Substitutions in a nanobody modelled against a PatA-like domain

The target was the PatA-like N-terminal domain-containing protein from Deferribacter.

Target sequence, possibly a single domain of the protein: MVRKVEHYWKSRSYIYLLRDGEKILNATGNVISRIGDIAVRKGYITENQLRKALEIQQKAPFIRLGEILVEQGFINERQLEEIINEQIKEALQLIDNWEYCNYEEKIL

Starting nanobody, numbered sequentially along the chain: DVQLVESGGGLVQPGGSLRLSCAASGRSVSDYLMGWFRQAPGKAREFVVAISSSGRTYDAVSLEGRFTISRDNAKNTVYLQINSLRPEDTAVYYCASKPEILRLFDYYSSDLAYWGQGTLVTVSS

In silico complex, binder last:
């Protein structure tokens, strides 16, 4: 499977998609809801739990926030998948609304 | 795509110093997050130090600054300087890397990093 990062941007707004073949694994960008904020909004974690996870992340550059949330037992893998899918859906809707934007990609 | 080969391990006395090298091949790692981990006998692998593509360093607080990471992008190589060696530093030391751009994502997967086979450091007591 070929993994790549796709970069979509228009003016100051940007979105990145992480792909593995045809599958989108993750989305992020300055106009995308952050994983921690979604988790709190969905009631999966408290703000204190999010703060604890962020403190751990500061010292662990190889570990993603989602991994920390699962490893700490604050959410399970199904809940993480739901949050990531929400980020992907939001990103695709925003890209679609742009109709046109700049594009580049980097093969991993 | 990226292959990592560690070298420089060996037997050293307490209080000594050692410099490990991690040579990368297959692709330039100049825009990669590079790091060192170690695994002592019977213990889980633990984080030691990392260096970003911009040169910012991260180190495990418990190691008291005795471990220094550096990179030489012209040689596609990363180094680990270990000072004031102690018997508890005895471990297999692993080099790890991943594209810096992956730090943008909250993706849950540990298989996106490349790892070397390790080099053994033994500190005699």
């Amino acid at each position: 499977m070929v993994r790549k990062v796709e970069h979509y941007w228009k003016s100051r707004s940007y979105i990145y998609l992480l792909r593995d073949g045809e599958k989108i694994l993750n989305a992020t960008g300055n106009v995308i809801s952050r994983i921690g904020d979604i988790a709190v909004r969905k009631g999966y974690i408290t703000e204190n739990q999010l703060r604890k996870a962020l403190e751990i992340q500061q010292k662990a550059p190889f570990i993603r926030l989602g991994e920390i949330l699962v490893e700490q037992g604050f959410i399970n893998e199904r809940q993480l998948e739901e949050i990531i899918n929400e980020q992907i859906k939001e990103a695709l809707q925003l890209i679609d609304n742009w109709e046109y934007c700049n594009y580049e990609e980097k093969i991993l | 795509d990226v292959q990592l080969v560690e070298s420089g391990g060996g037997l050293v006395q307490p209080g000594g110093s050692l410099r490990l090298s991690c040579a990368a091949s297959g692709r330039s790692v100049s825009d990669y997050l590079m790091g060192w981990f170690r695994q002592a006998p019977g213990k889980a692998r633990e984080f030691v130090v990392a260096i970003s593509s911009s040169g910012r360093t991260y180190d495990a607080v418990s190691l008291e600054g005795r471990f220094t990471i550096s990179r030489d992008n012209a040689k596609n190589t990363v180094y680990l300087q270990i000072n004031s060696l102690r018997p508890e530093d005895t471990a297999v030391y692993y080099c790890a890397s991943k594209p810096e751009i992956l730090r943008l994502f909250d993706y849950y997967s540990s298989d996106l990093a490349y790892w070397g086979q390790g080099t053994l450091v033994t500190v005699s007591s």

Every structure here was computed, and all statements about binding were inferred from those predictions without any measurement.

The first mutant carried Ile101Leu in the nanobody's third binding loop, CDR3, where isoleucine rested against the target's Val5. Predicted binding was essentially unchanged, so the starting design remained the parent, the best design so far. Leucine kept Val5 and also reached the target's Lys106 and Leu108. The site apparently accepted either hydrophobic shape.

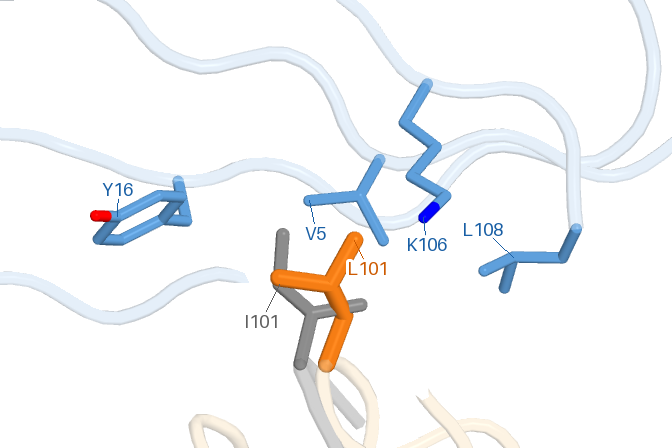
Ile101Leu near the target's Val5, Lys106 and Leu108, with the old side chain gray, the new one orange and target residues blue. These views use one predicted model apiece and draw its polar contacts as dashes; only those that persist from model to model count as bonds in the text.

Phe105Tyr added a hydroxyl to a CDR3 ring that lay against the target's Val5, Tyr16, Leu17, Leu18, Asn26, Ala27 and Thr28, while its backbone hydrogen-bonded to Arg64. The modelled interface deteriorated, and the substitution was dropped. Tyrosine formed a hydrogen bond to the backbone of the target's Leu17 but lost Val5. The new bond probably did not repay the cost of fitting a polar group into a snug, largely hydrophobic pocket.

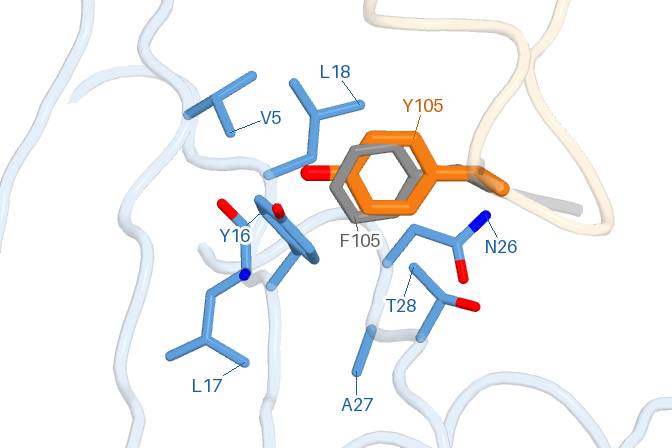
Phe105Tyr among the target's Val5, Tyr16, Leu17, Leu18, Asn26, Ala27 and Thr28.

Next came Tyr107Asn in CDR3. The tyrosine touched the target's Leu18 and Asn26 and used its own backbone to hydrogen-bond with Asn26 and Arg64. The mutant came out level in the prediction and was not adopted. Asparagine preserved the bond to Asn26, settled against the target's Gly66, Leu80 and Ile84, and hydrogen-bonded to the backbone of Glu67. These contacts may have made up for the missing ring.

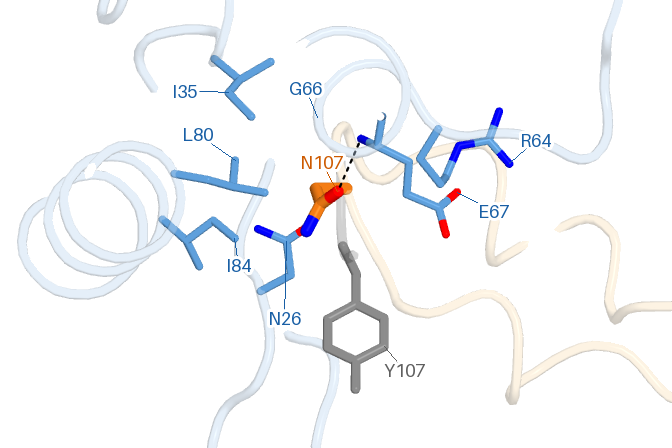
Tyr107Asn with the target's Asn26, Arg64, Gly66, Glu67, Leu80 and Ile84.

In CDR1, Arg27Lys replaced a residue that only grazed Ile107 and Leu108 at the end of the target chain. The prediction hardly moved, and arginine stayed. Lysine made a hydrogen bond to the backbone of the target's Leu108, but such a bond at an exposed edge competes with water and was probably worth little.

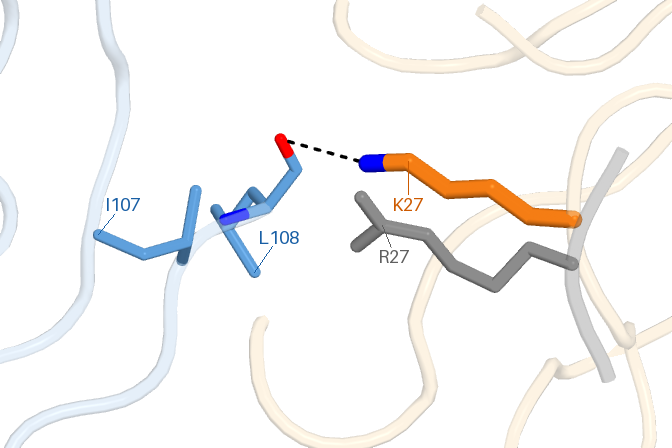
Arg27Lys beside the target's Ile107 and Leu108.

Pro99Asp placed a negative charge in CDR3, where proline leaned on the target's Leu108. This substitution was predicted to boost binding, and the mutant became the parent. Aspartate retained the Leu108 contact and added a salt bridge to the target's Lys106. Pairing with that positive charge was the likeliest source of the gain, although removing proline could also have relaxed the loop.

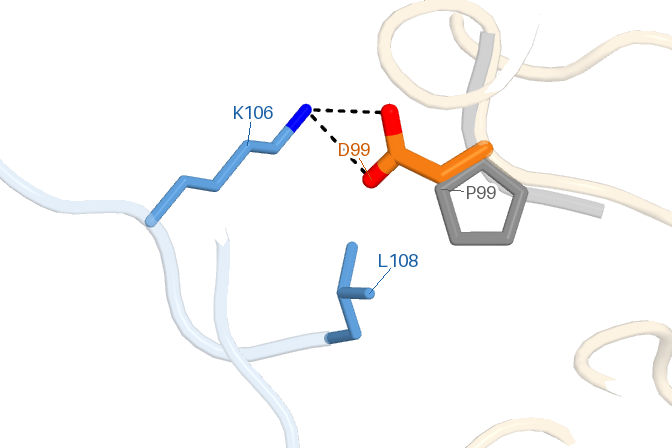
Pro99Asp beside the target's Lys106 and Leu108.

Phe105Ile and Asp106Asn were then made together in CDR3. Phe105 filled the pocket around the target's Tyr16 and Leu18. The neighboring Asp106 lay against the target's Ile35, hydrogen-bonded to its backbone, and made main-chain hydrogen bonds with Leu65 and Gly66. The mutant fell far behind in the prediction and was discarded. It could not be placed reliably on the target, so there were no new contacts to interpret. Losing the ring, the charge or both could have been responsible.

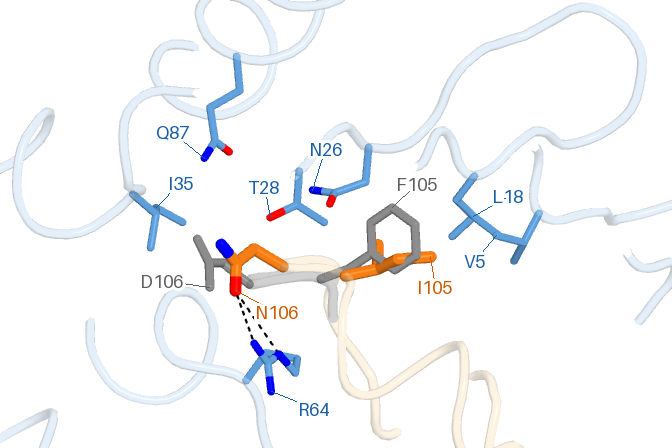
Phe105Ile and Asp106Asn with the target's Val5, Leu18, Asn26, Thr28, Ile35, Arg64 and Gln87.

Tyr58Trp enlarged an aromatic residue in CDR2 that sat against the target's Pro61. The modelled interface improved, and Trp58 joined Asp99 in the parent. Tryptophan held on to Pro61 and gained a hydrogen bond to the backbone of the target's Gln58. Its indole probably suited the site by offering both a broad face for the proline and an NH donor for a nearby carbonyl.

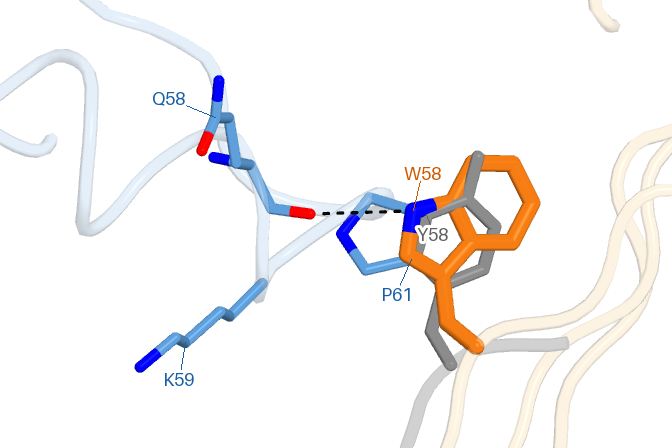
Tyr58Trp near the target's Gln58, Lys59 and Pro61.

Arg27Lys was tried again on this parent, in which the CDR1 arginine hydrogen-bonded to the backbone of the target's Ile107 and Leu108. Predicted binding stayed about the same, and the parent was retained. Lysine made no lasting contact with the target, while a salt bridge appeared elsewhere between the nanobody's Asp111 and the target's Arg3. Together, the two tests suggested that the bonds made at position 27 mattered little.

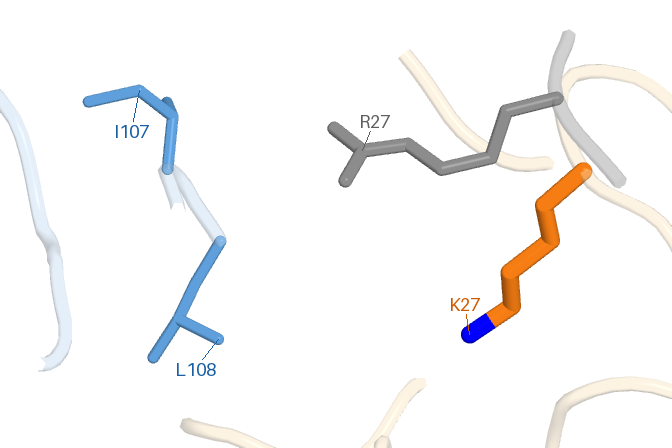
Arg27Lys on the Asp99 and Trp58 parent, with the target's Ile107 and Leu108.

Another mutant combined Arg56Tyr in CDR2 with Asp99Arg in CDR3. Arg56 merely brushed the target's Gln58, whereas Asp99 touched the target's Leu108 and formed the salt bridge with Lys106. The pair was predicted to diminish binding greatly and was rejected. Tyr56 found no stable partner. Arg99 still touched Leu108 and hydrogen-bonded to the backbone of the target's Ile107, but it put a positive charge beside Lys106. The nanobody's Leu33 also lost the target's Pro61, and Trp58 lost its hydrogen bond. Turning attraction into repulsion was a plausible cause, though neither substitution was tested alone.

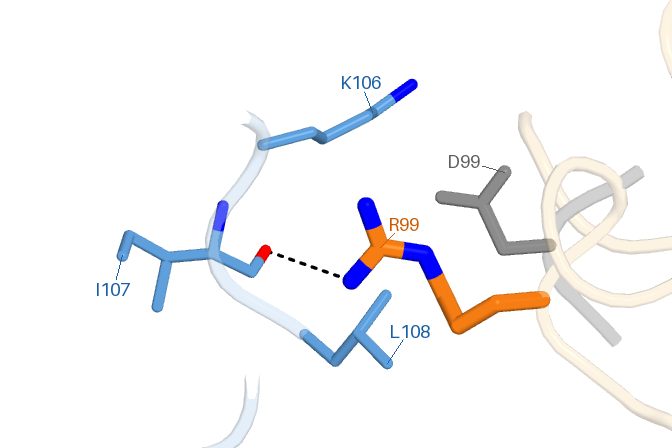
Asp99Arg with the target's Lys106, Ile107 and Leu108.

Tyr107Ser shortened the CDR3 residue that, in this parent, spread across the target's Gly66, Glu67, Leu80 and Ile84 and kept a backbone hydrogen bond to Asn26. Serine came out behind in the prediction, so tyrosine stayed. The mutant retained that bond and added a side-chain bond to Asn26, but of the surface tyrosine had covered, it reached only Ile84. Serine was probably too short to span a patch that asparagine had still largely covered.

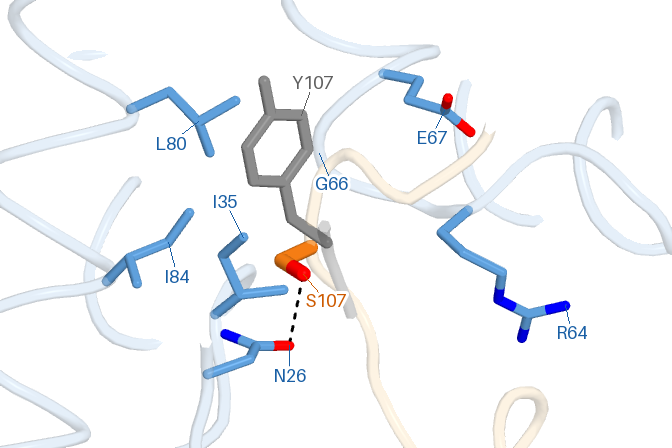
Tyr107Ser with the target's Asn26, Gly66, Glu67, Leu80 and Ile84.

Farther along CDR3, Leu112Phe replaced a side chain nestled against the target's Arg3 and Leu18. The modelled interface deteriorated sharply, and leucine was kept. The prediction gave no dependable arrangement of the complex. A larger, rigid ring may not have fitted the space, but there were no contacts to confirm this.

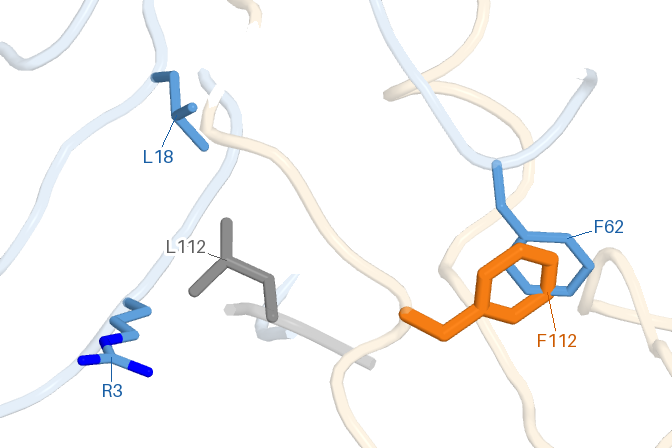
Leu112Phe laid onto the parent's pose, with the target's Arg3, Leu18 and Phe62.

Tyr107Ile put a branched hydrophobic residue at the CDR3 position that bonded to the target's Asn26 and covered Gly66, Glu67, Leu80 and Ile84. Predicted binding diminished substantially, and the parent stood. Isoleucine touched the target's Leu25, Asn26 and Ile84 but lacked the backbone hydrogen bond that tyrosine, asparagine and serine had all made. Nearby, the nanobody's Phe105 lost the target's Ala27, and Asp106 lost its bond to Ile35, although Tyr108 and Ser109 picked up contacts with the target's Glu67. Branching close to the backbone may have distorted this stretch of the loop.

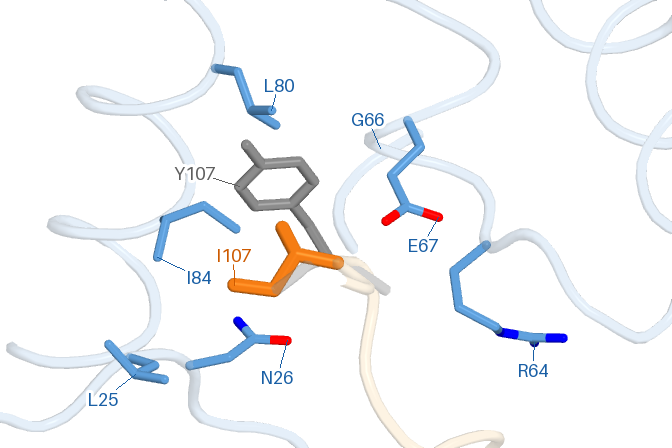
Tyr107Ile with the target's Leu25, Asn26, Gly66, Glu67, Leu80 and Ile84.

With Leu104Tyr, a ring replaced a CDR3 leucine that touched the target's Tyr16 and hydrogen-bonded through its backbone to Thr28. This mutant came out behind in the prediction and was set aside. Tyrosine reproduced both interactions, so the local contacts did not explain the result. More distant bonds shifted, with the nanobody's Arg27 and Trp58 losing hydrogen bonds and Asp111 gaining its salt bridge, which hinted at a small change in seating.

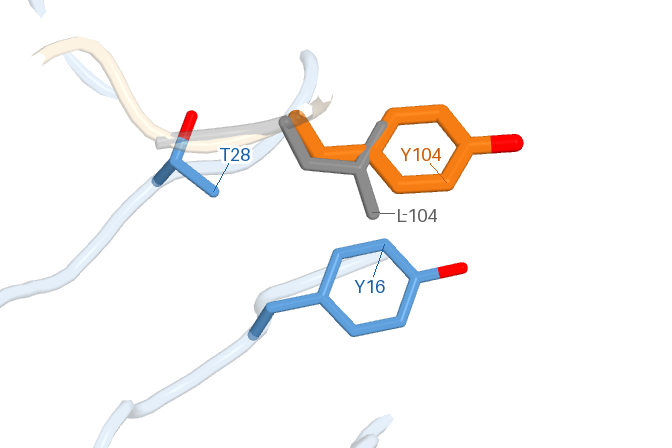
Leu104Tyr beside the target's Tyr16 and Thr28.

Ala113Leu lengthened a residue near the end of CDR3 that had no consistent contact with the target. The mutant came out ahead in the prediction and became the parent. Leucine reached the target's Phe62, probably extending the hydrophobic cover that the nanobody's Leu33, Phe37 and Ala96 gave that ring. The surroundings adjusted too. The nanobody's Asp111 paired with the target's Arg3, while Lys98 lost its bond to the backbone of Phe62 and ended up near the target's positively charged Arg64.

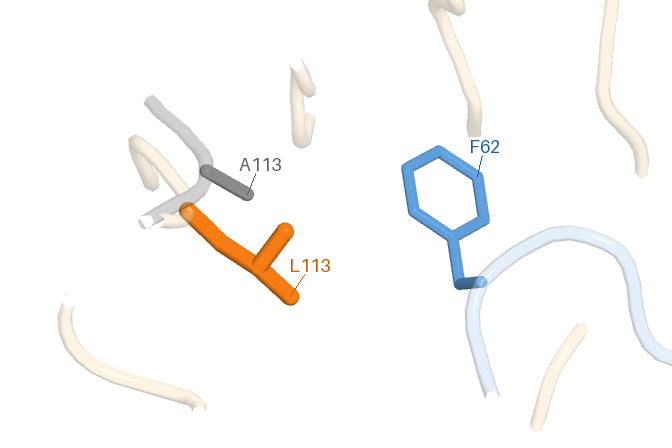
Ala113Leu beside the target's Phe62.

Ala96Leu and Asp106Tyr were introduced together in CDR3. Ala96 touched the target's Phe62. Asp106 now made a salt bridge to the target's Arg34 and a hydrogen bond to Gln87, alongside its bonds to the backbone of Ile35, Leu65 and Gly66. The modelled interface deteriorated, and neither substitution was carried forward. Leu96 still touched Phe62. Tyr106 lay against Ile35 and Leu65 and made backbone bonds with Asn26 and Gly66, but the salt bridge and the bonds to Ile35, Leu65 and Gln87 were gone. Losing this polar network was a likely cost, though crowding by Leu96 could not be excluded.

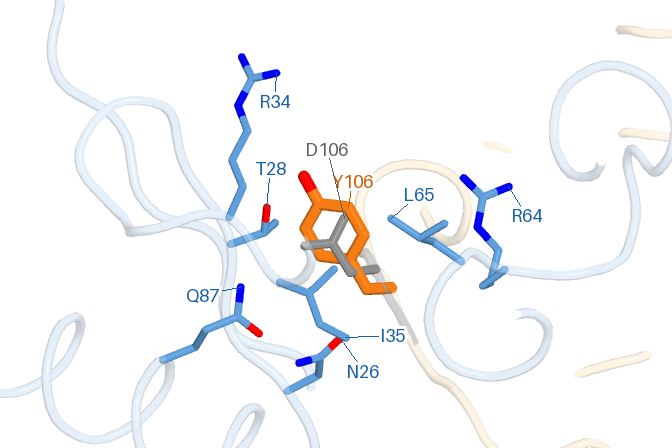
Asp106Tyr with the target's Asn26, Arg34, Ile35, Leu65 and Gln87.

Asp111Glu extended a CDR3 side chain that held the target's Arg3 through a salt bridge and a backbone hydrogen bond. It made no appreciable difference to predicted binding, and aspartate remained. Glutamate kept only the backbone bond. The salt bridge, which had come and gone in both better and poorer mutants, seemed to contribute little.

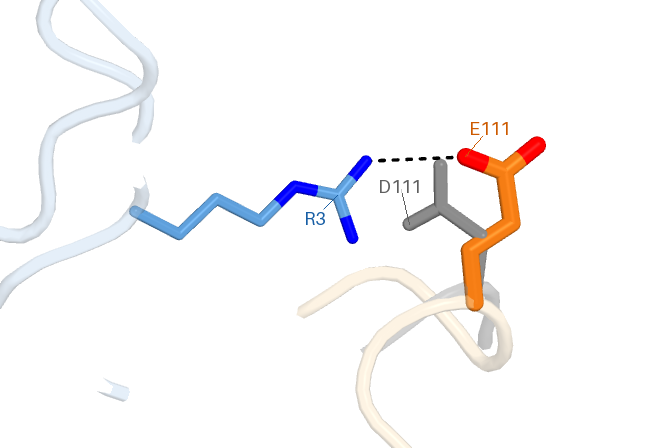
Asp111Glu beside the target's Arg3.

Ile101Lys brought a positive charge to the CDR3 position that rested on the target's Val5. The substitution was predicted to diminish binding and was not kept. Lysine left Val5 and lay against the target's Lys106 instead. Since leucine had preserved the Val5 contact and been tolerated, this site probably preferred a hydrophobic side chain.

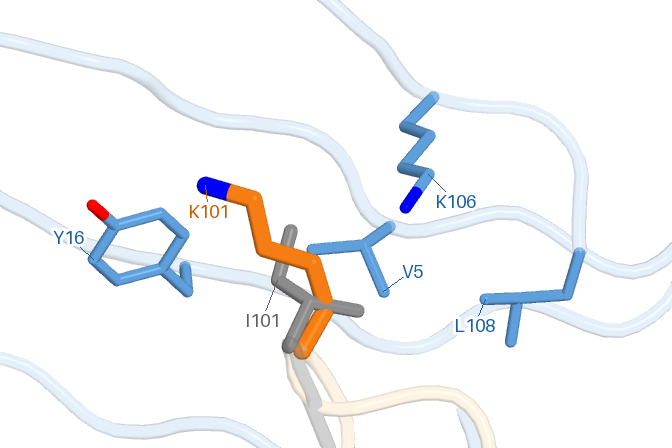
Ile101Lys with the target's Val5, Tyr16, Lys106 and Leu108.

Phe105Ile was then tested alone, removing the CDR3 ring from its pocket among the target's strands. The mutant trailed far behind in the prediction, and phenylalanine stayed. Isoleucine kept the target's Tyr16, Leu18 and Asn26 and the backbone bond to Arg64, but no longer reached Val5, Leu17, Ala27 or Thr28. The nanobody's Leu102 also slipped off Leu18. Hydrophobicity alone appeared insufficient to fill this pocket, and the substitution could by itself have accounted for the earlier result with Asp106Asn.

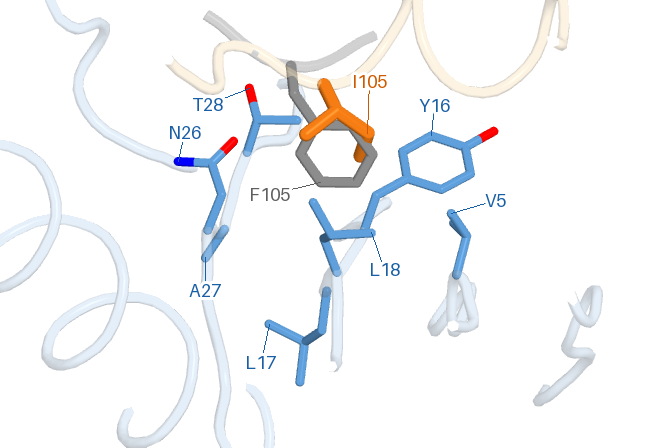
Phe105Ile among the target's Val5, Tyr16, Leu17, Leu18, Asn26, Ala27 and Thr28.

Lys98Tyr and Tyr108Trp altered two CDR3 residues facing the same target loop. Lys98 hydrogen-bonded to the backbone of the target's Pro61, touched Phe62 and sat near the like charge of Arg64. Tyr108 bonded to the backbone of Phe62 and lay against Arg64. The modelled interface improved, and both substitutions were kept. Tyr98 preserved the Pro61 and Phe62 interactions without the positive charge, while Trp108 stayed against Arg64 but gave up the hydrogen bond. Relief of repulsion and a broader ring against the arginine were both plausible reasons, and their effects could not be separated.

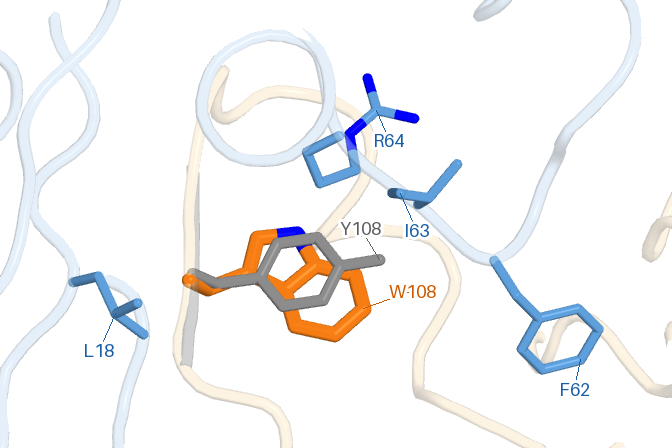
Tyr108Trp with the target's Leu18, Phe62, Ile63 and Arg64.

That mutant was the best design overall. It carried Tyr58Trp, Lys98Tyr, Pro99Asp, Tyr108Trp and Ala113Leu, had a confidently modelled interface, and came out far ahead of the starting nanobody in the prediction.

Final sequence: DVQLVESGGGLVQPGGSLRLSCAASGRSVSDYLMGWFRQAPGKAREFVVAISSSGRTWDAVSLEGRFTISRDNAKNTVYLQINSLRPEDTAVYYCASYDEILRLFDYWSSDLLYWGQGTLVTVSS

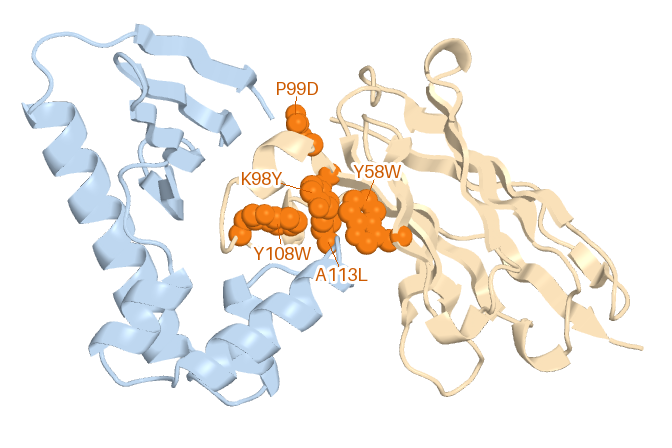
The final complex, with the target pale blue, the nanobody pale orange and the side chains that differ from the start shown as orange spheres.

Against this target, the predictions favored an interface centered on CDR3, with phenylalanine at nanobody position 105 filling the pocket around the target's Val5, Tyr16 and Leu18. Beside it, they favored leucine at 104 and aspartate at 106, although the latter was only ever replaced in double mutants. Position 107 did best with tyrosine or asparagine, which kept the backbone bond to the target's Asn26 while reaching Leu80 and Ile84. Position 101 suited isoleucine or leucine against the target's Val5.

Around the target's Pro61, Phe62 and Arg64, the predictions favored hydrophobic and aromatic cover from the nanobody's Trp58, Leu113 and, as a pair, Tyr98 and Trp108. They also favored a negative charge at position 99, opposite the target's Lys106, and were indifferent to conservative swaps at 27 and 111. The changes to avoid, by these predictions, were tyrosine or isoleucine at 105, serine or isoleucine at 107, rings at 104 or 112, and positive charge near the target's Lys106, whether from position 101 or, less certainly, from 99.